Substitutions in a minibinder against a Photobacterium cystatin domain-containing protein

The surface this binder covers on its target, a cystatin domain-containing protein from Photobacterium, is a largely hydrophobic patch of β-sheet, together with the end of a helix and neighboring loops. Leucine, valine, isoleucine and tyrosine make up much of it, with charged residues around them. All structures and outcomes here are computed predictions, and none has been tested experimentally.

Target sequence: MNNIAGGWTPYSTHIDDEMRHVFDQAMEGLLGVSYEPFAVSTQIVAGVNYHFLCNAKVADREGTEYAVMVTISELINAKPVINEIHKI

Starting binder, 91 residues: MEEEEEELVEEVFEKLMEQFGVEDEEELAEELAKRFAERGYVRFAFPLDGHHIMFFLNINSDGEVFVRTSDGTPNALAAELIKAFLEELAE

Predicted starting complex, target first:
Amino acid sequence: MNNIAGGWTPYSTHIDDEMRHVFDQAMEGLLGVSYEPFAVSTQIVAGVNYHFLCNAKVADREGTEYAVMVTISELINAKPVINEIHKI
Amino acid sequence: MEEEEEELVEEVFEKLMEQFGVEDEEELAEELAKRFAERGYVRFAFPLDGHHIMFFLNINSDGEVFVRTSDGTPNALAAELIKAFLEELAE
Repeated sequence: MNNIAGGWTPYSTHIDDEMRHVFDQAMEGLLGVSYEPFAVSTQIVAGVNYHFLCNAKVADREGTEYAVMVTISELINAKPVINEIHKI
Repeated sequence: MEEEEEELVEEVFEKLMEQFGVEDEEELAEELAKRFAERGYVRFAFPLDGHHIMFFLNINSDGEVFVRTSDGTPNALAAELIKAFLEELAE
């Protein structure tokens, strides 16, 4: 049985086009809050898990903004899915 | 029992109207109808106690509108109220 490196990378503010596309696919059409990613960490599994640190802007009259982490899984041969969004 | 859930439904629709830049339920229904026509569902994020809960509003193969949440909590009553409200909004 192989030891799979399942550690999370350090957060980087460099989000390349591939990771941005993963984020955009997972978040496509989601209403109520807009999320702008500013940092990312990845974990290699059977696919890739992502932690995106995002500025969240809630669609309310006050323009509420705060930081969140969006957890996304991109399993092999599957579309990216959101697992969790929580305030940090 | 239903007062907290009704407030949640109202808050959700107020936020959606704000996001779409519309001012009444008729305009909101038109925007939702476009999304349902294109995707067969609508989903939105709602902040709750430090988490963002995703609501999925779907139409099944029988033409029923239903709602589920991403976190698996027992928000079934709130989901039923949102479904009922969306059904009134549609017709």

In the starting model, the binder's first strand makes a backbone pairing with target L31 through R43 and A45. On the other side of the patch, binder G50 and H52 pair with the backbone of target K87 and I85. The binder's first helix lies over target L31 and reaches toward A59 and R61. Each variant is made from and compared with the working design, meaning the best so far, which is initially this starting binder.

1. P47L/H52Q/L81M sends computed binding sharply down. In the working design, binder P47 on the first strand rests against target V33 and V58. Binder H52 on the second strand sits among target V33, Y35, Y66 and I85, hydrogen bonding to both tyrosines, while L81 in the third helix has no consistent target contact. The variant cannot be placed reliably on the target. The two interface substitutions are the natural suspects, but this variant cannot separate their effects.

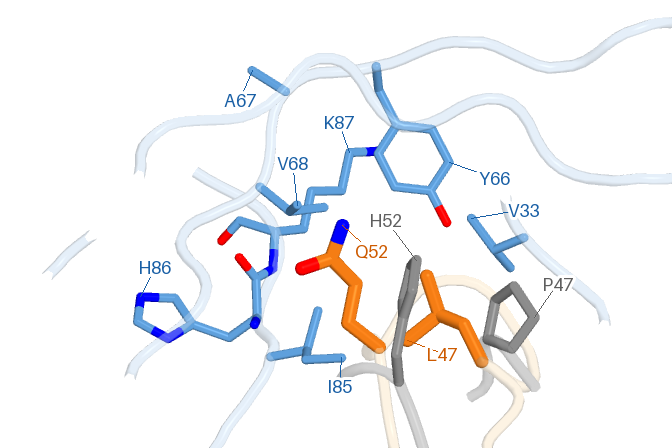
H52Q and P47L are overlaid on the earlier pose, with old side chains in gray, new ones in orange and target residues, including V33, Y66 and I85, in blue. In every panel, a dashed line is a polar contact in that particular model; the description keeps to bonds found in a majority of the models.

2. P47L alone also has a strongly negative predicted effect. Proline's compact ring fits against target V33 and V58, and with leucine there the model finds no dependable binding arrangement. Both side chains are nonpolar, so the likely issue is shape: leucine reaches farther and gives up proline's backbone constraint. This substitution would be enough to explain variant 1.

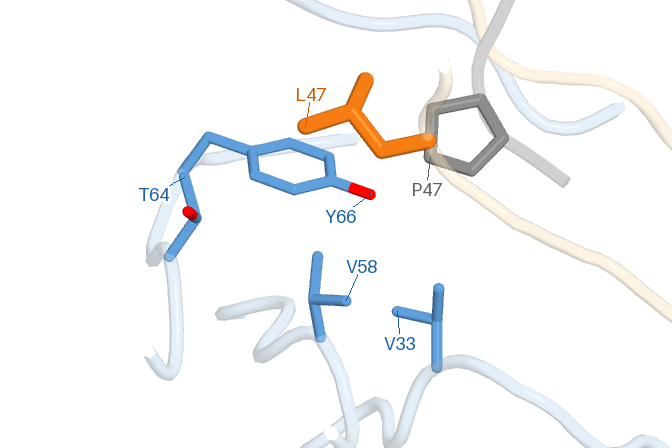
P47L is shown beside target V33, V58, T64 and Y66.

3. With F44V, computed binding drops steeply. Binder F44, on the first strand, lies against target L31, as do L16 and F20 from the first helix. The valine variant has no trustworthy docked position. Valine generally suits a strand, but it is much smaller than phenylalanine and probably leaves a gap in the hydrophobic cluster that receives the target's leucine.

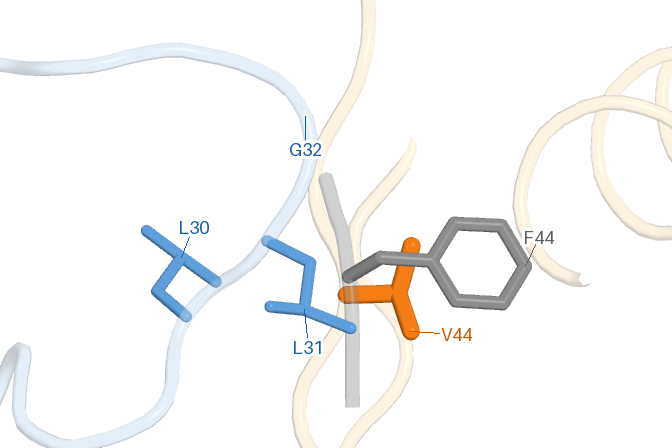
F44V is shown with target L30, L31 and G32.

4. E18Y/H51K/S70E raises computed binding. In the first helix, binder E18 touches only target R61, whereas Y18 spreads across target A59, D60 and R61, plausibly because a broad ring covers that loop better. On the second strand, binder H51 leans on target H86, and K51 trades this for a salt bridge with target E84. Loop position 70 has no lasting target contact with either side chain. Binder K15 also gains contact with target V58. The tyrosine and lysine both offer sensible explanations, but neither is tested alone. All three substitutions enter the working design.

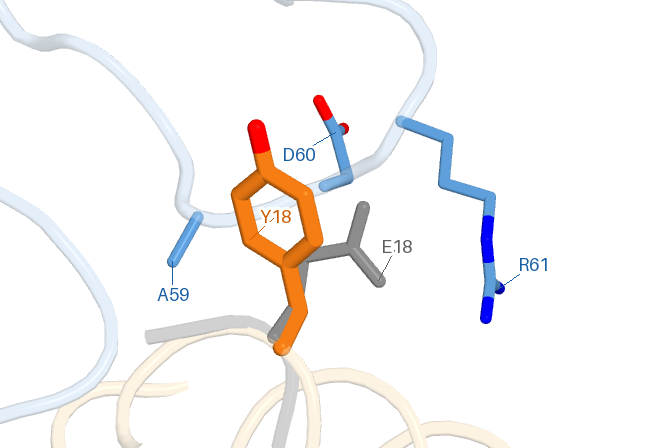
E18Y is shown next to target A59, D60 and R61.

5. The predicted effect of M54V is positive. In the working design, binder M54 on the second strand presses against target I82 and I85, while V54 only grazes these and target L30. Since direct contact decreases, the contacts do not explain the gain. Valine may help by favoring the strand conformation, or by removing a long, flexible side chain from a tight space. M54V is carried forward.

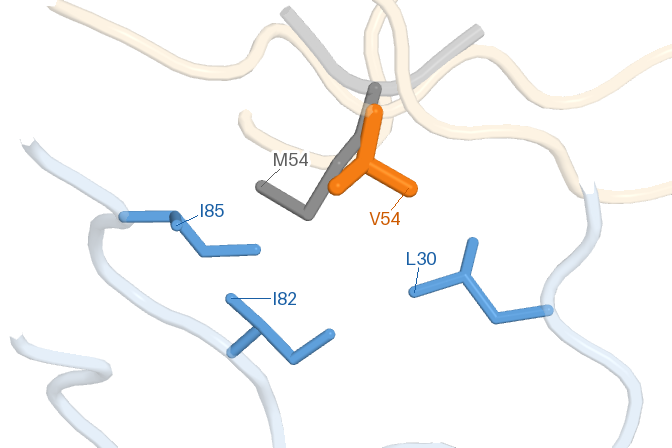
M54V is shown with target L30, I82 and I85.

6. Computed binding falls a long way with P47L/H52Q/G72E. Binder G72 is a loop residue without a regular target partner, whereas P47 and H52 cover the patch around target V33, the histidine also bonding to target Y35 and Y66. No reliable complex emerges. Given variant 2, P47L is probably sufficient to cause this, and the substitutions gained since then do not rescue the combination.

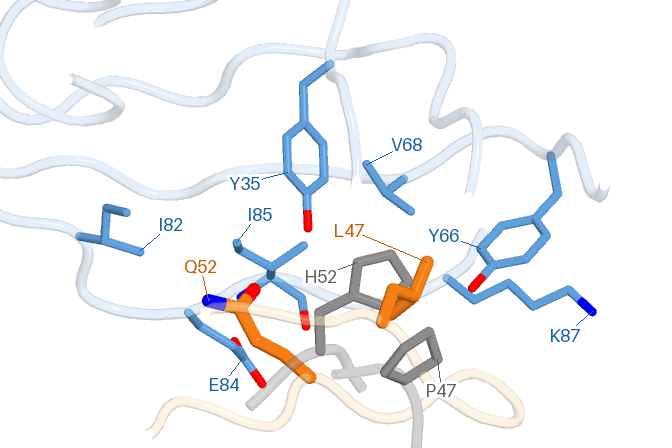
H52Q and P47L are laid onto the earlier pose, near target Y35, Y66, V68 and I85.

7. R43M has a large negative predicted effect. Binder R43, on the first strand, hydrogen bonds to the backbone of target A26 and E28, where a helix ends. Methionine keeps the contact with target L30 and the backbone pairing with L31, but its side chain cannot donate those hydrogen bonds. The salt bridge from binder R39 to target E28 also disappears, and a new one from binder K15 to target D60 does not compensate. The arginine's charged tip therefore seems important, likely because exposed carbonyls at a helix end welcome a positive donor.

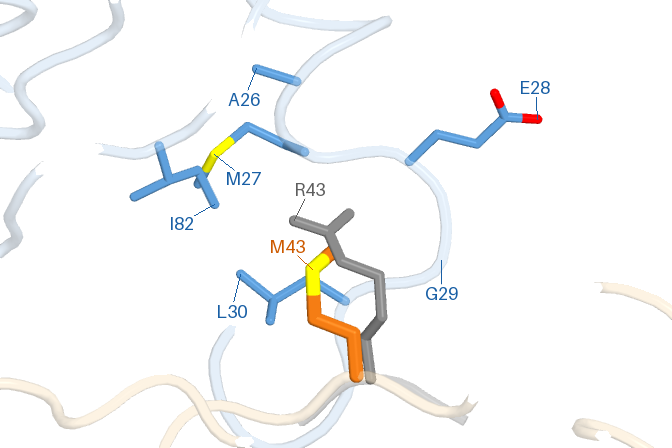
R43M is shown beside target residues A26 through L30, and I82.

8. For R43M/I59M/G72E, computed binding is far lower. Neither binder I59, on the second strand, nor G72 consistently touches the target in the working design, while R43M again removes the side chain that bonds to target A26 and E28. This time the binder's placement is uncertain as well. The added substitutions may contribute, but R43M causes a large loss without them.

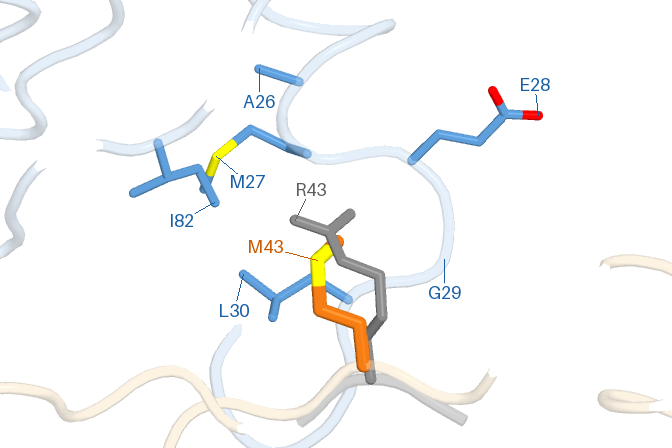
R43M is shown with target residues including A26, E28 and L30.

9. K15R/Q19M/A45E brings computed binding down heavily. In the working design's first helix, K15 touches target V58, and Q19 lies against target L31 while hydrogen bonding to the backbone of G32. Binder A45 tucks its methyl group among target L30, V33 and Y35. The variant gives no dependable pose to inspect. Glutamate would plausibly force a charge into that small nonpolar space, and methionine cannot reproduce glutamine's hydrogen bond, but the blame cannot be assigned to one substitution.

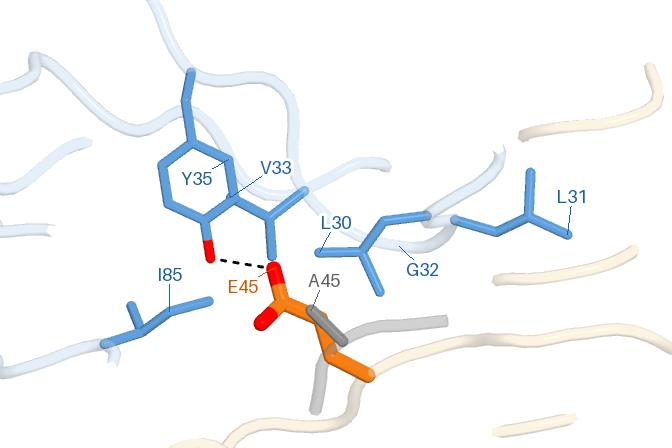
A45E is shown among target residues including L30, V33 and Y35.

10. On its own, G72E has a negative predicted effect. Neither glycine nor glutamate at this binder loop position holds a contact with the target, although elsewhere binder L16 loses touch with target L31. Glycine allows backbone angles that other residues resist, so an altered loop shape is one possible cause. The local contacts offer no explanation.

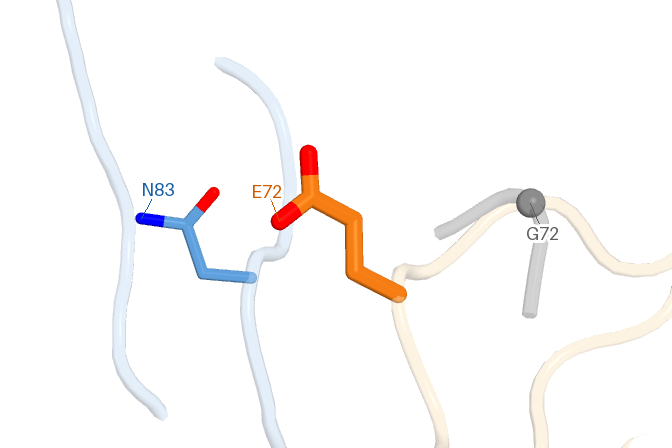
G72E is shown near target N83, with the old binder laid onto the new pose.

11. Combining R43M/P47L/H52Q lowers computed binding drastically. These replace the binder side chains that engage the target's helix end, its V33/V58 patch and its Y35/Y66 pair, and the model cannot settle on a bound position. R43M and P47L are each very damaging alone, so the result says little about H52Q.

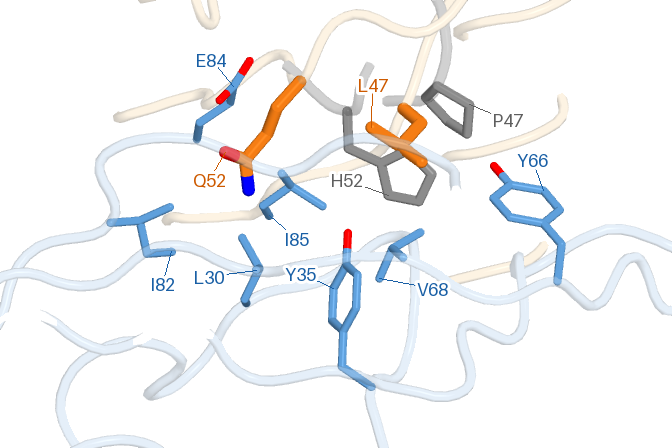
H52Q and P47L are superimposed on the earlier pose, with target residues including L30, Y35, Y66 and I85.

12. The predicted effect of F44H is strongly negative. Histidine still meets target L31, as phenylalanine does, and also reaches target G32. Binder K15 gains a salt bridge with target D60, while binder L16 loses its contact with L31. Touching more of the target is evidently not enough. Together with F44V, this suggests that position 44 needs both bulk and hydrophobicity: valine lacks the size, and histidine's ring is smaller and more polar.

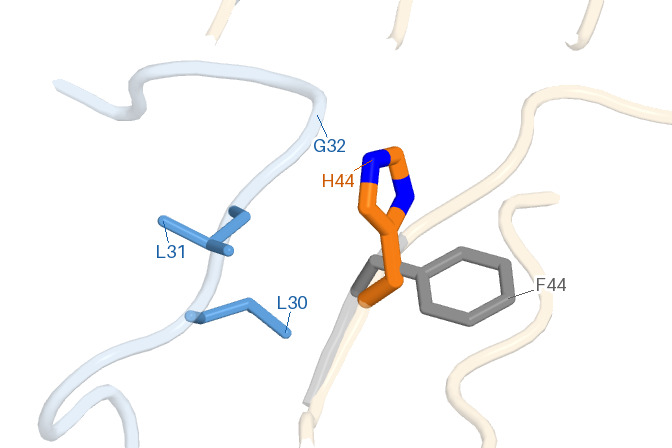
F44H is shown against target L30, L31 and G32.

13. Computed binding goes down with V22T. This binder position lies in the loop after the first helix, and neither side chain stays in contact with the target. Binder L16 again comes away from target L31. Threonine has nearly valine's shape but swaps a methyl for a hydroxyl, which might disturb the binder's own packing near that helix. The contacts alone do not establish a cause.

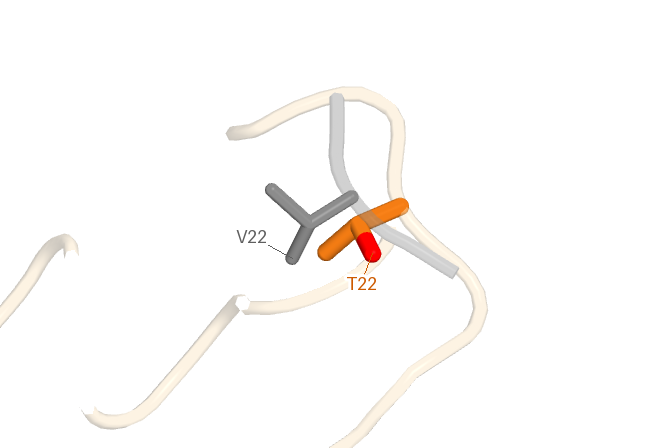
V22T is shown with no target residue close enough to draw.

14. M1N/V22T/H52Q produces a large drop in computed binding. Of these binder positions, only H52 engages the target in the working design, and the variant cannot be docked with confidence. Glutamine can form hydrogen bonds but lacks the flat ring that sits by target Y35 and Y66. The loss exceeds that of V22T alone, which points toward H52Q, although M1N or a combined effect cannot be excluded.

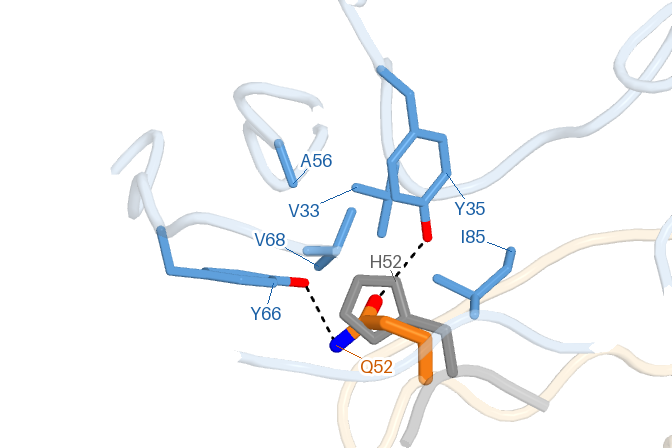
H52Q is shown among target residues including V33, Y35, Y66 and I85.

15. With N75L, the predicted effect is severely negative. Binder position 75 is in a loop and has no persistent target contact before or after, yet the contact between binder L16 and target L31 is lost here too. That loss also accompanies the milder declines in variants 10 and 13, so it does not explain the size of this one. Asparagine often stabilizes turns through local hydrogen bonds, which leucine's side chain cannot supply, and it may do so here.

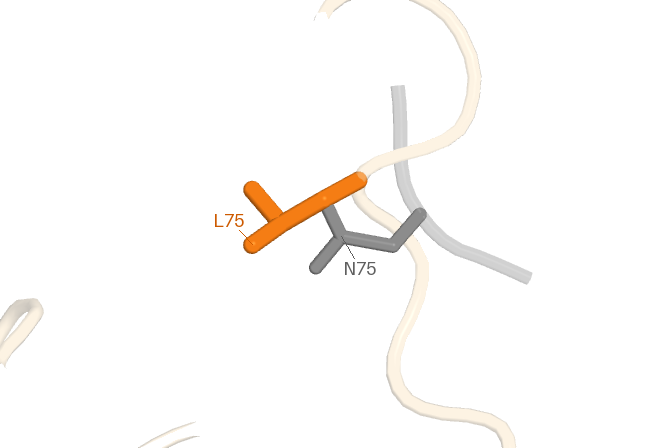
N75L is shown on the binder, with no target residue near enough to appear.

16. R43Y/F44I/A45Y takes computed binding far down. These consecutive binder residues form the stretch of the first strand that meets target L30 and L31, and without them no credible pose is found. Y43 removes arginine's charged donor group, I44 removes the aromatic ring beside target L31, and Y45 puts a large ring where a methyl fits. Any of these could be harmful, and their contributions are not separated.

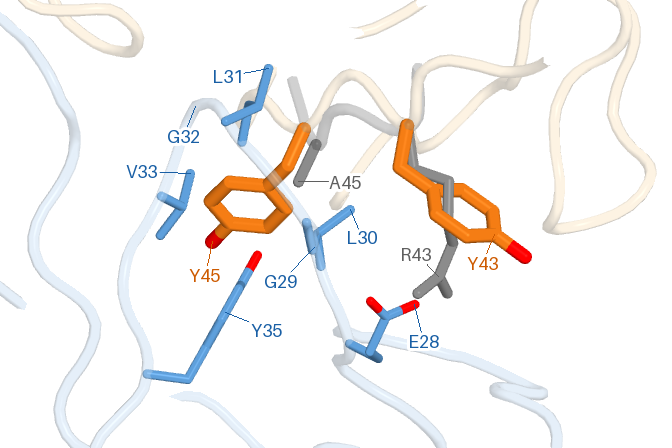
R43Y and A45Y are laid onto the earlier pose, beside target E28 through V33, and Y35.

The best design overall is variant 5, which carries E18Y/H51K/M54V/S70E relative to the start. Its computed binding is far better than the starting binder's, and its interface is predicted with confidence.

Final sequence: MEEEEEELVEEVFEKLMYQFGVEDEEELAEELAKRFAERGYVRFAFPLDGKHIVFFLNINSDGEVFVRTEDGTPNALAAELIKAFLEELAE

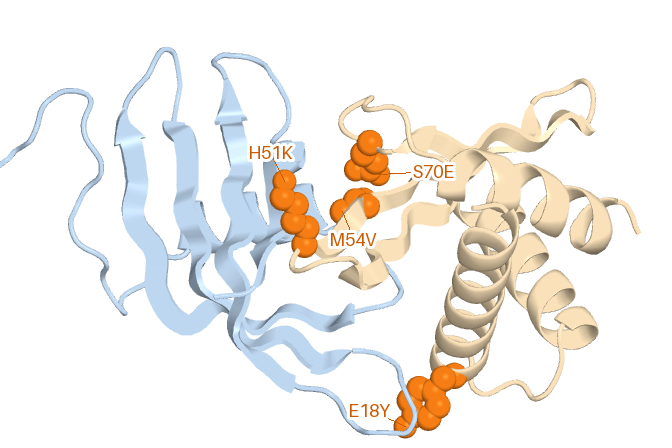
The whole final complex shows the target in pale blue and the binder in pale orange, with side chains that differ from the start as orange spheres.

For this target, the predictions favor a binder that pairs its backbone with target L31, I85 and K87 and fits closely over the nonpolar surface between them. The clearest side-chain evidence is on the binder's first strand: arginine at 43 for the backbone of target A26 and E28, a large hydrophobic ring at 44 for target L31, and compact proline at 47 for target V33 and V58. A small residue at binder 45 and histidine at 52, facing target Y35 and Y66, also appear preferred, though both are changed only in combinations. Binder L16, Q19 and F20 complete the enclosure of target L31, while binder R39 and Y41 engage target E28.

Around that center, the predictions favor valine over methionine at binder 54. They also favor tyrosine at 18 over the target's A59 to R61 loop and lysine at 51 near target E84, as a set with S70E. The changes to avoid are extra bulk at binder 47, probably bulk or charge at 45, a smaller or more polar residue at 44, and loss of the hydrogen-bonding tip at 43. Binder loop residues V22, G72 and N75 are also best kept, since the substitution tried at each lowers computed binding even though none holds a contact with the target.